Mutating a minibinder against the exodeoxyribonuclease 7 small subunit

The target is the exodeoxyribonuclease 7 small subunit from Actinomycetes.

Target sequence: MSRSAPRATPPTEPAEAPAQQGDPVSYEAARDELADVVGRLEAGGLSLEESLTLWERGEHLAAVCTRLLAGARSRVEDVLARAEAADED

Starting binder: DSSDVDLKEIISRMRSTFNSIGGNSELLEFFAGAIFALVKAIFAAYMRGEPEEEIKSIEESFEEIRESVDNGENERAAEIMESVLDRIDELLQ

Co-folded model of the target and the binder:
């Protein structure tokens, strides 16, 4: 068990880094960053590797947007379900 | 095949991401643009020739996708996206 280098291979690169650092906290912020990513891709002049890196960021931003919207939708449905249950009771 | 880039996996992720966005027209528009830009970068890196006719045909399909999204026809946009991604996959064989 190494203690001096917790940045070892497992959690920092594939799963943890994109989830925390730089993630937008609002739909509008995520949308704006996605638009910027798309603009950089459309401008061209990038290697395939650079374009894939930007694409993967765009994928992540789309997932962030979808999650934020799904959270808002779930909250509305919860309010409506509670209103319906109260009416029935 | 000296490259580790899995083009079929990339195309599969394009398809999956576009379909998962659902009815959000703003995101569909952004992602159609991003997919087309990435496709052009793939063609530039992978196809030695200049596939101008194929790129024009693909661009027309992406214009149809944008029109469908603008009209609120998101299922049609997804059908066109699947068709164009199938064509791209064949071209990269």
């Amino acid at each position: 068990m190494s203690r001096s280098a917790p940045r070892a291979t497992p959690p920092t690169e594939p799963a943890e880094a994109p989830a925390q650092q730089g993630d937008p906290v609002s739909y509008e912020a995520a949308r704006d960053e996605l638009a910027d990513v798309v603009g950089r891709l459309e401008a061209g002049g990038l290697s395939l590797e650079e374009s894939l890196t930007l694409w993967e960021r765009g994928e992540h931003l789309a997932a962030v947007c979808t999650r934020l919207l799904a959270g808002a939708r779930s909250r509305v449905e919860d309010v409506l379900a509670r209103a319906e249950a109260a009416d029935e009771d | 095949d000296s490259s580790d880039v899995d083009l079929k996996e990339i195309i599969s992720r394009m398809r999956s991401t576009f379909n998962s966005i659902g009815g959000n027209s703003e995101l569909l528009e952004f992602f159609a643009g991003a997919i087309f830009a990435l496709v052009k970068a793939i063609f530039a890196a992978y196809m030695r020739g200049e596939p101008e006719e194929e790129i024009k045909s693909i661009e027309e399909s992406f214009e149809e996708i944008r029109e469908s999204v603008d009209n609120g026809e998101n299922e049609r946009a997804a059908e066109i996206m699947e068709s164009v991604l199938d064509r791209i996959d064949e071209l990269l064989q």

All structures and binding effects described here come from prediction, not from measurement.

1. Problem: What does p.Ala34Phe, in the binder's second helix, do to the starting design? Solution: Predicted binding is essentially unchanged. Alanine touches the target's Val38 and Trp55, and phenylalanine also reaches Val37, Leu41, Leu54 and Gly58. The ring apparently fits, but the wider contact brings no advantage, and alanine stays.

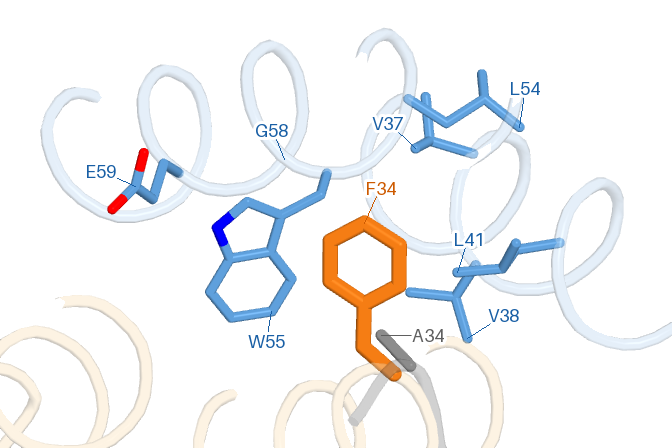
Binder mutation p.Ala34Phe near target Val38, Leu41 and Trp55, with the old side chain gray, the new one orange and target residues blue. Dashes in these pictures mark polar contacts in a single prediction; a bond that most other predictions lack is treated as absent in the text.

2. Problem: How does p.Ala45Leu, farther along that helix, fare? Solution: It is predicted to bind far worse and is dropped. Alanine rests against the target's Leu48, while the mutant cannot be placed reliably on the target. The spot may be too tight for leucine.

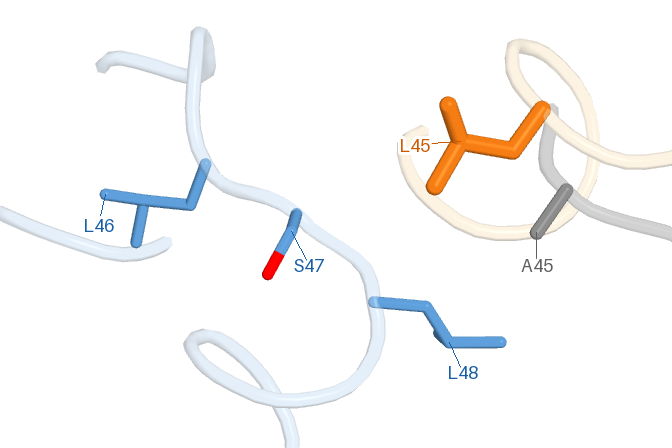
Binder mutation p.Ala45Leu beside target Leu46, Ser47 and Leu48.

3. Problem: What comes of combining p.Glu26Leu, p.Phe30Trp and p.Ala37Phe in the second helix? Solution: The trio is predicted to diminish binding greatly and is discarded. Originally, Glu26 bonds with the target's Tyr27 and Arg31, Phe30 lies against Arg31, Leu34 and Ala35, and Ala37 meets Leu41 and Glu42. No dependable complex emerges for the mutant. Added bulk or lost polar bonds could be responsible, but no single mutation can be blamed.

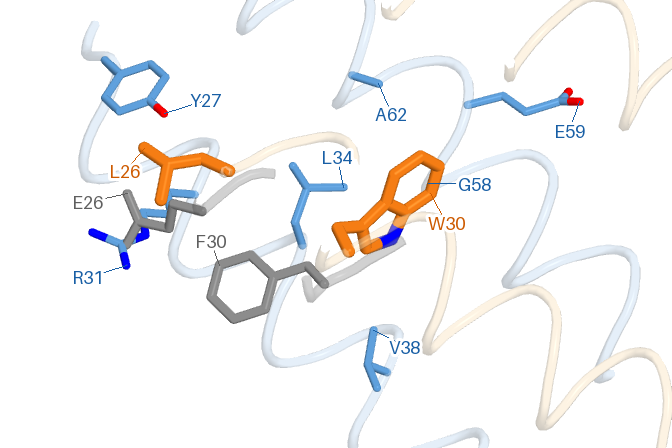
Binder mutations p.Phe30Trp and p.Glu26Leu near target Tyr27, Arg31 and Leu34.

4. Problem: What about p.Asn24Phe, in the loop before the second helix, with p.Leu38Ile and p.Ile42Ala within it? Solution: By the model, this variant is far less likely to bind, so it is set aside. Asn24 hydrogen-bonds to the target's Tyr27, Leu38 nestles against Ser51, Leu52 and Trp55, and Ile42 grazes Leu48. The mutant's placement is uncertain. Phenylalanine cannot make that hydrogen bond and the other swaps reshape a nonpolar face, but their effects cannot be separated.

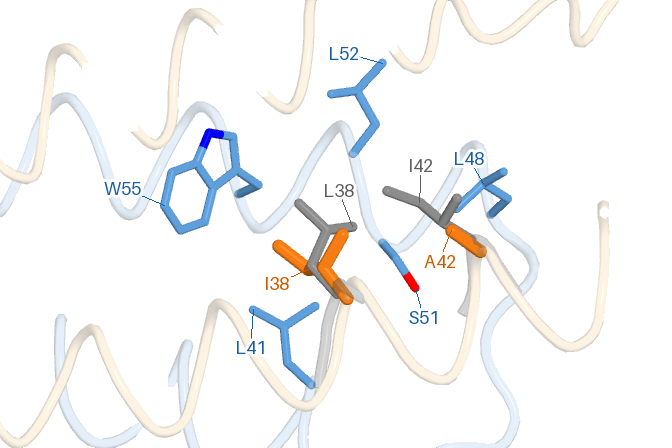
Binder mutations p.Leu38Ile and p.Ile42Ala near target Leu48, Leu52 and Trp55.

5. Problem: What follows from p.Phe30Leu in the second helix? Solution: It is predicted to bind better and becomes the best design so far. Leucine keeps contact with the target's Leu34 and Ala35 but leaves Arg31. Elsewhere, binder Thr17 now packs against target Glu59, and binder Leu27 against target Tyr27. A smaller hydrophobic side chain may let the helices settle together more comfortably.

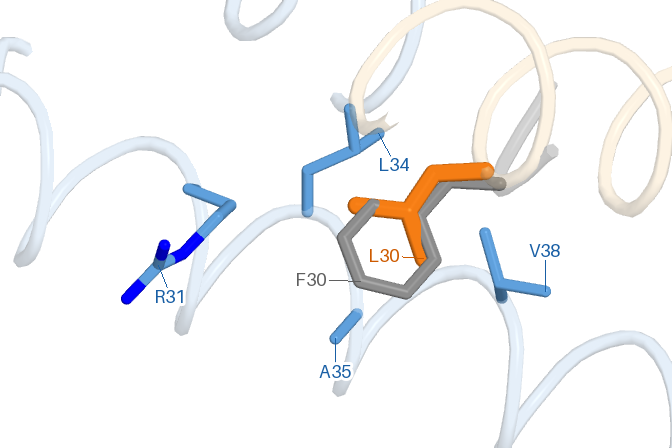
Binder mutation p.Phe30Leu beside target Arg31, Leu34, Ala35 and Val38.

6. Problem: With Leu30 in place, what does p.Ala45Gly do? Solution: It is predicted to diminish binding, so alanine remains. Without the methyl group, steady contact with the target's Leu48 disappears, and glycine also tends to loosen helices. Given the leucine result, this position seems to need a small side chain.

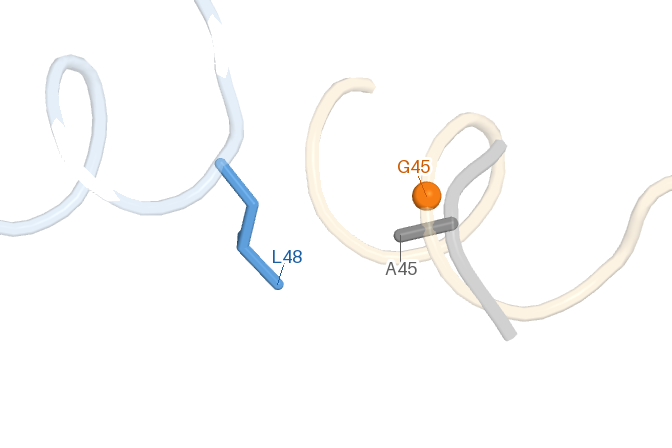
Binder mutation p.Ala45Gly beside target Leu48.

7. Problem: What is the effect of p.Tyr46Val, one position along? Solution: It is predicted to bind about as well as the best design so far and is not adopted. Tyrosine leans on the target's Leu48, whereas valine makes no lasting target contact. That interaction appears to contribute little.

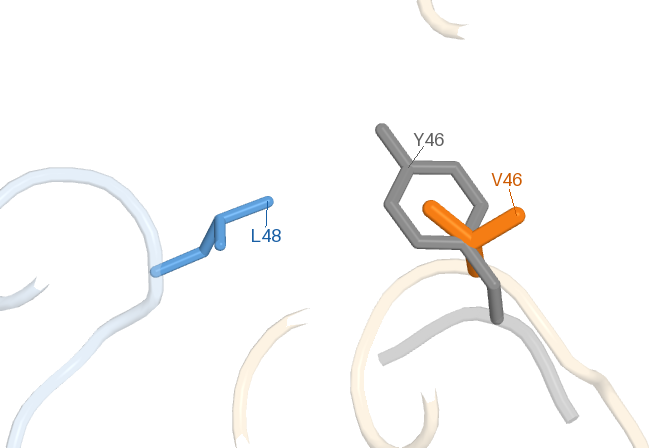
Binder mutation p.Tyr46Val near target Leu48.

8. Problem: How does p.Ala37Val, midway along the second helix, compare? Solution: The mutant is less likely to bind, by the model, and is dropped. Both side chains touch the target's Leu41 and Glu42. Binder Phe31 gains target Leu34 and Gly58, while binder Thr17 loses its packing against Glu59. Branched valine may nudge the helices apart here, though the contacts give no clear cause.

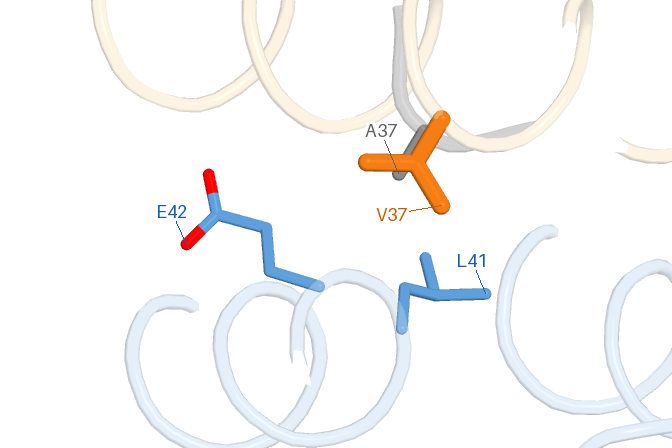
Binder mutation p.Ala37Val beside target Leu41 and Glu42.

9. Problem: What happens with p.Glu26Tyr, at the start of the second helix? Solution: Predicted binding holds about level, and glutamate is retained. Tyrosine still lies against the target's Arg31 but gives up the salt bridge to it and the hydrogen bond to Tyr27. Either those bonds add little, or the ring's packing compensates.

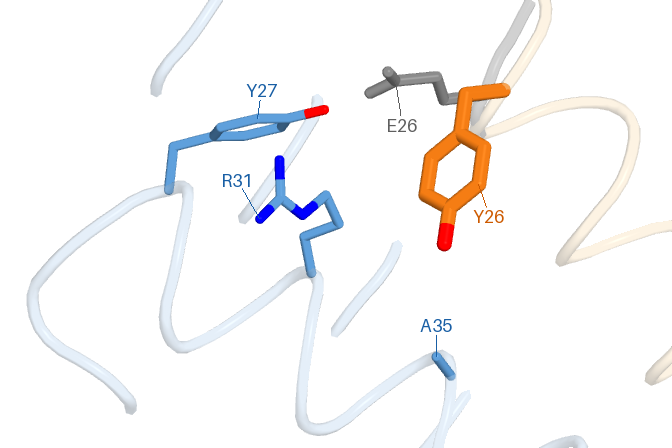
Binder mutation p.Glu26Tyr near target Tyr27, Arg31 and Ala35.

10. Problem: What does p.Ile21Arg do in the first helix? Solution: It is predicted to bind much worse and is discarded. Isoleucine only brushes the target's Ala62 and Thr66, yet arginine leaves the model without a trustworthy complex. A long, charged side chain may suit this small, uncharged patch poorly.

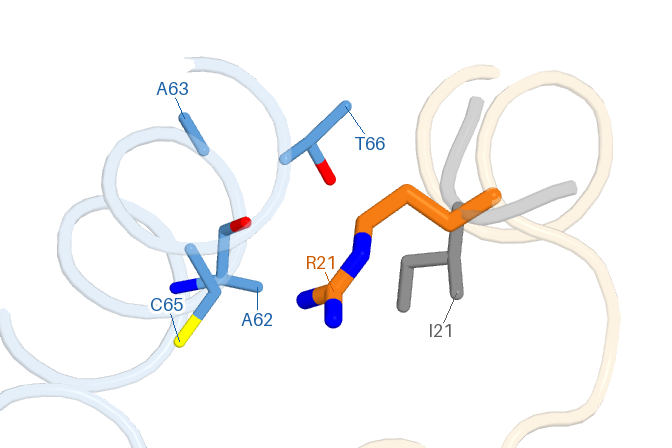
Binder mutation p.Ile21Arg, laid onto the earlier design's pose, near target Ala62, Cys65 and Thr66.

11. Problem: How does p.Leu27Phe, early in the second helix, turn out? Solution: The model expects worse binding, so leucine stays. The ring keeps leucine's contacts with the target's Tyr27 and Cys65 and adds Arg31 and Leu34, while binder Phe31 gains Leu34 and Gly58. However, binder Glu26 loses its hydrogen bond to Tyr27, and Thr17 its packing against target Glu59. The extra bulk seems to displace its neighbors.

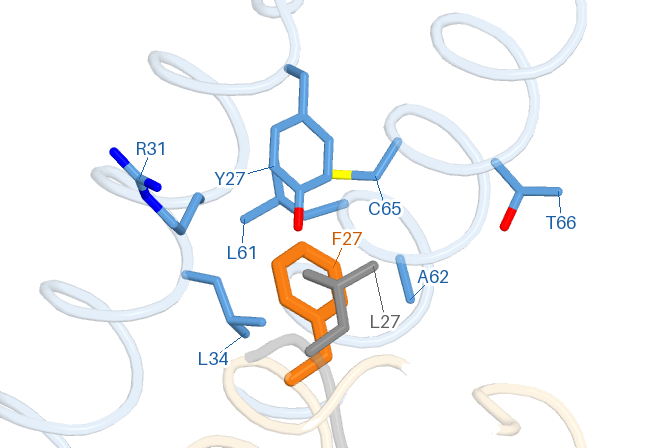
Binder mutation p.Leu27Phe among target Tyr27, Arg31, Leu34 and Cys65.

12. Problem: What results from p.Ala34Trp in the second helix? Solution: It is predicted to diminish binding sharply and is rejected. Alanine here touches just the target's Trp55. Tryptophan adds Val38, Gly58, Glu59 and a hydrogen bond to the Trp55 backbone, and binder Arg13 also reaches Trp55. But binder Ile10, Thr17 and Phe31 lose their packing against Leu52, Glu59 and Trp55, respectively. A site that accepted phenylalanine in the starting design is probably overfilled by tryptophan.

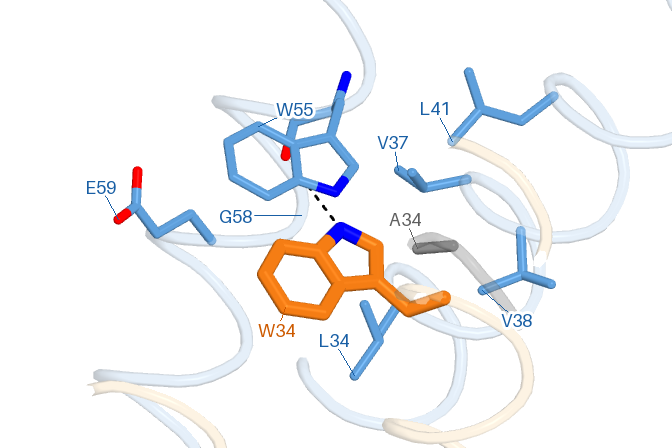
Binder mutation p.Ala34Trp near target Val38, Trp55, Gly58 and Glu59.

13. Problem: What does p.Val5Pro do in the binder's opening loop? Solution: The variant is about as likely to bind, by the model, and is not kept. Valine skims the target's Leu52, and proline sits against it more fully. The loop seems to tolerate the rigid ring without profiting from it.

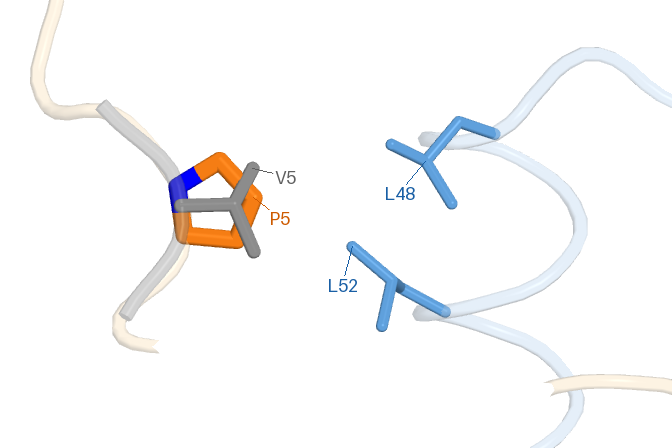
Binder mutation p.Val5Pro near target Leu48 and Leu52.

14. Problem: How does p.Ile21Tyr fare in the first helix? Solution: It is predicted to bind worse, and isoleucine stays. Tyrosine firms up the light contact with the target's Ala62 and Thr66 and hydrogen-bonds to the Ala63 backbone. Binder Leu30 gains target Val38, and Phe31 gains Leu34 and Gly58. Yet binder Thr17 and Phe31 lose packing against Glu59, and Leu27 against Tyr27. As with arginine, a larger residue may disturb the surrounding fit.

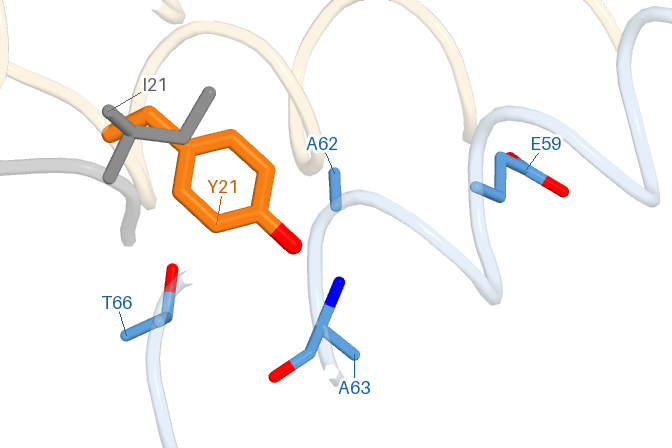
Binder mutation p.Ile21Tyr near target Ala62, Ala63 and Thr66.

15. Problem: What if p.Ile21Tyr is joined by p.Glu26Leu and p.Ala45Met? Solution: Together they are predicted to bind far worse than the best design so far and are dropped. Tyr21 touches the target's Ala62, Leu26 meets Arg31 without glutamate's polar bonds, and Met45 retains Leu48. Binder Thr17, Leu27 and Phe31 find new contacts, but Arg13 and Thr17 lose packing against target Glu59, and Leu27 against Tyr27. Tyr21 is unfavorable alone and Met45 may crowd its site, though each mutation's share is unknown.

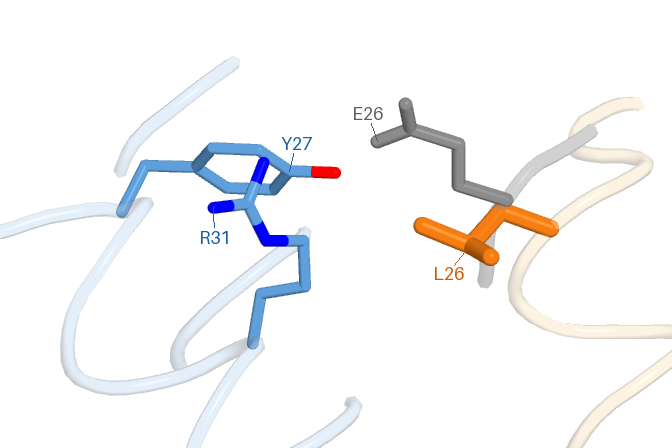
Binder mutation p.Glu26Leu beside target Tyr27 and Arg31.

16. Problem: What comes of p.Val5Ile in the opening loop, p.Ile35Thr in the second helix and p.Glu60Lys in the third? Solution: The set is predicted to boost binding greatly and is carried forward. Ile5 lies against the target's Leu48 and Leu52, where valine only grazed Leu52. Thr35 turns a faint touch on target Trp55 into a hydrogen bond, and binder Arg13 now packs against that tryptophan too. Position 60 has no steady target contact before or after. Better coverage of the leucines and a polar partner for Trp55 could both help, but no mutation is tested alone.

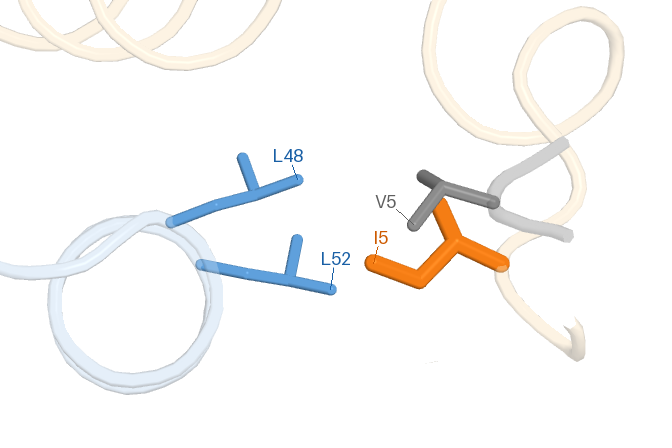
Binder mutation p.Val5Ile beside target Leu48 and Leu52.

The best design overall carries p.Val5Ile, p.Phe30Leu, p.Ile35Thr and p.Glu60Lys. It has a confidently modelled interface and is predicted to bind far better than the start.

Final binder: DSSDIDLKEIISRMRSTFNSIGGNSELLELFAGATFALVKAIFAAYMRGEPEEEIKSIEKSFEEIRESVDNGENERAAEIMESVLDRIDELLQ

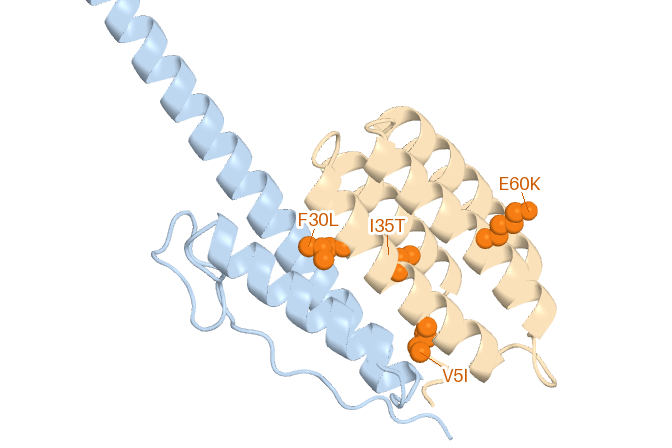
The whole final complex, with the target pale blue, the binder pale orange and side chains that differ from the start as orange spheres.

The predictions favor modest hydrophobic side chains against this target's helices. Binder Ile5, Ile10 and Leu38 cover target Leu52, while Met14, Phe31 and Leu38 surround Trp55, with Thr35 supplying a hydrogen bond. Leucine is preferred to phenylalanine at binder position 27, facing Tyr27 and Cys65, and at position 30, facing Leu34, Ala35 and Val38. Among the polar contacts, binder Arg13 forms salt bridges with target Glu56 and Glu59, and Asn24 and Glu26 bond to Tyr27, although tyrosine serves about as well at position 26.

The predictions also favor keeping alanine at binder positions 37 and 45, against target Leu41 and Leu48, and isoleucine at 21. They disfavor tryptophan at 34, valine at 37, leucine or glycine at 45, and arginine or tyrosine at 21. A larger side chain that gains contacts of its own often costs its neighbors theirs.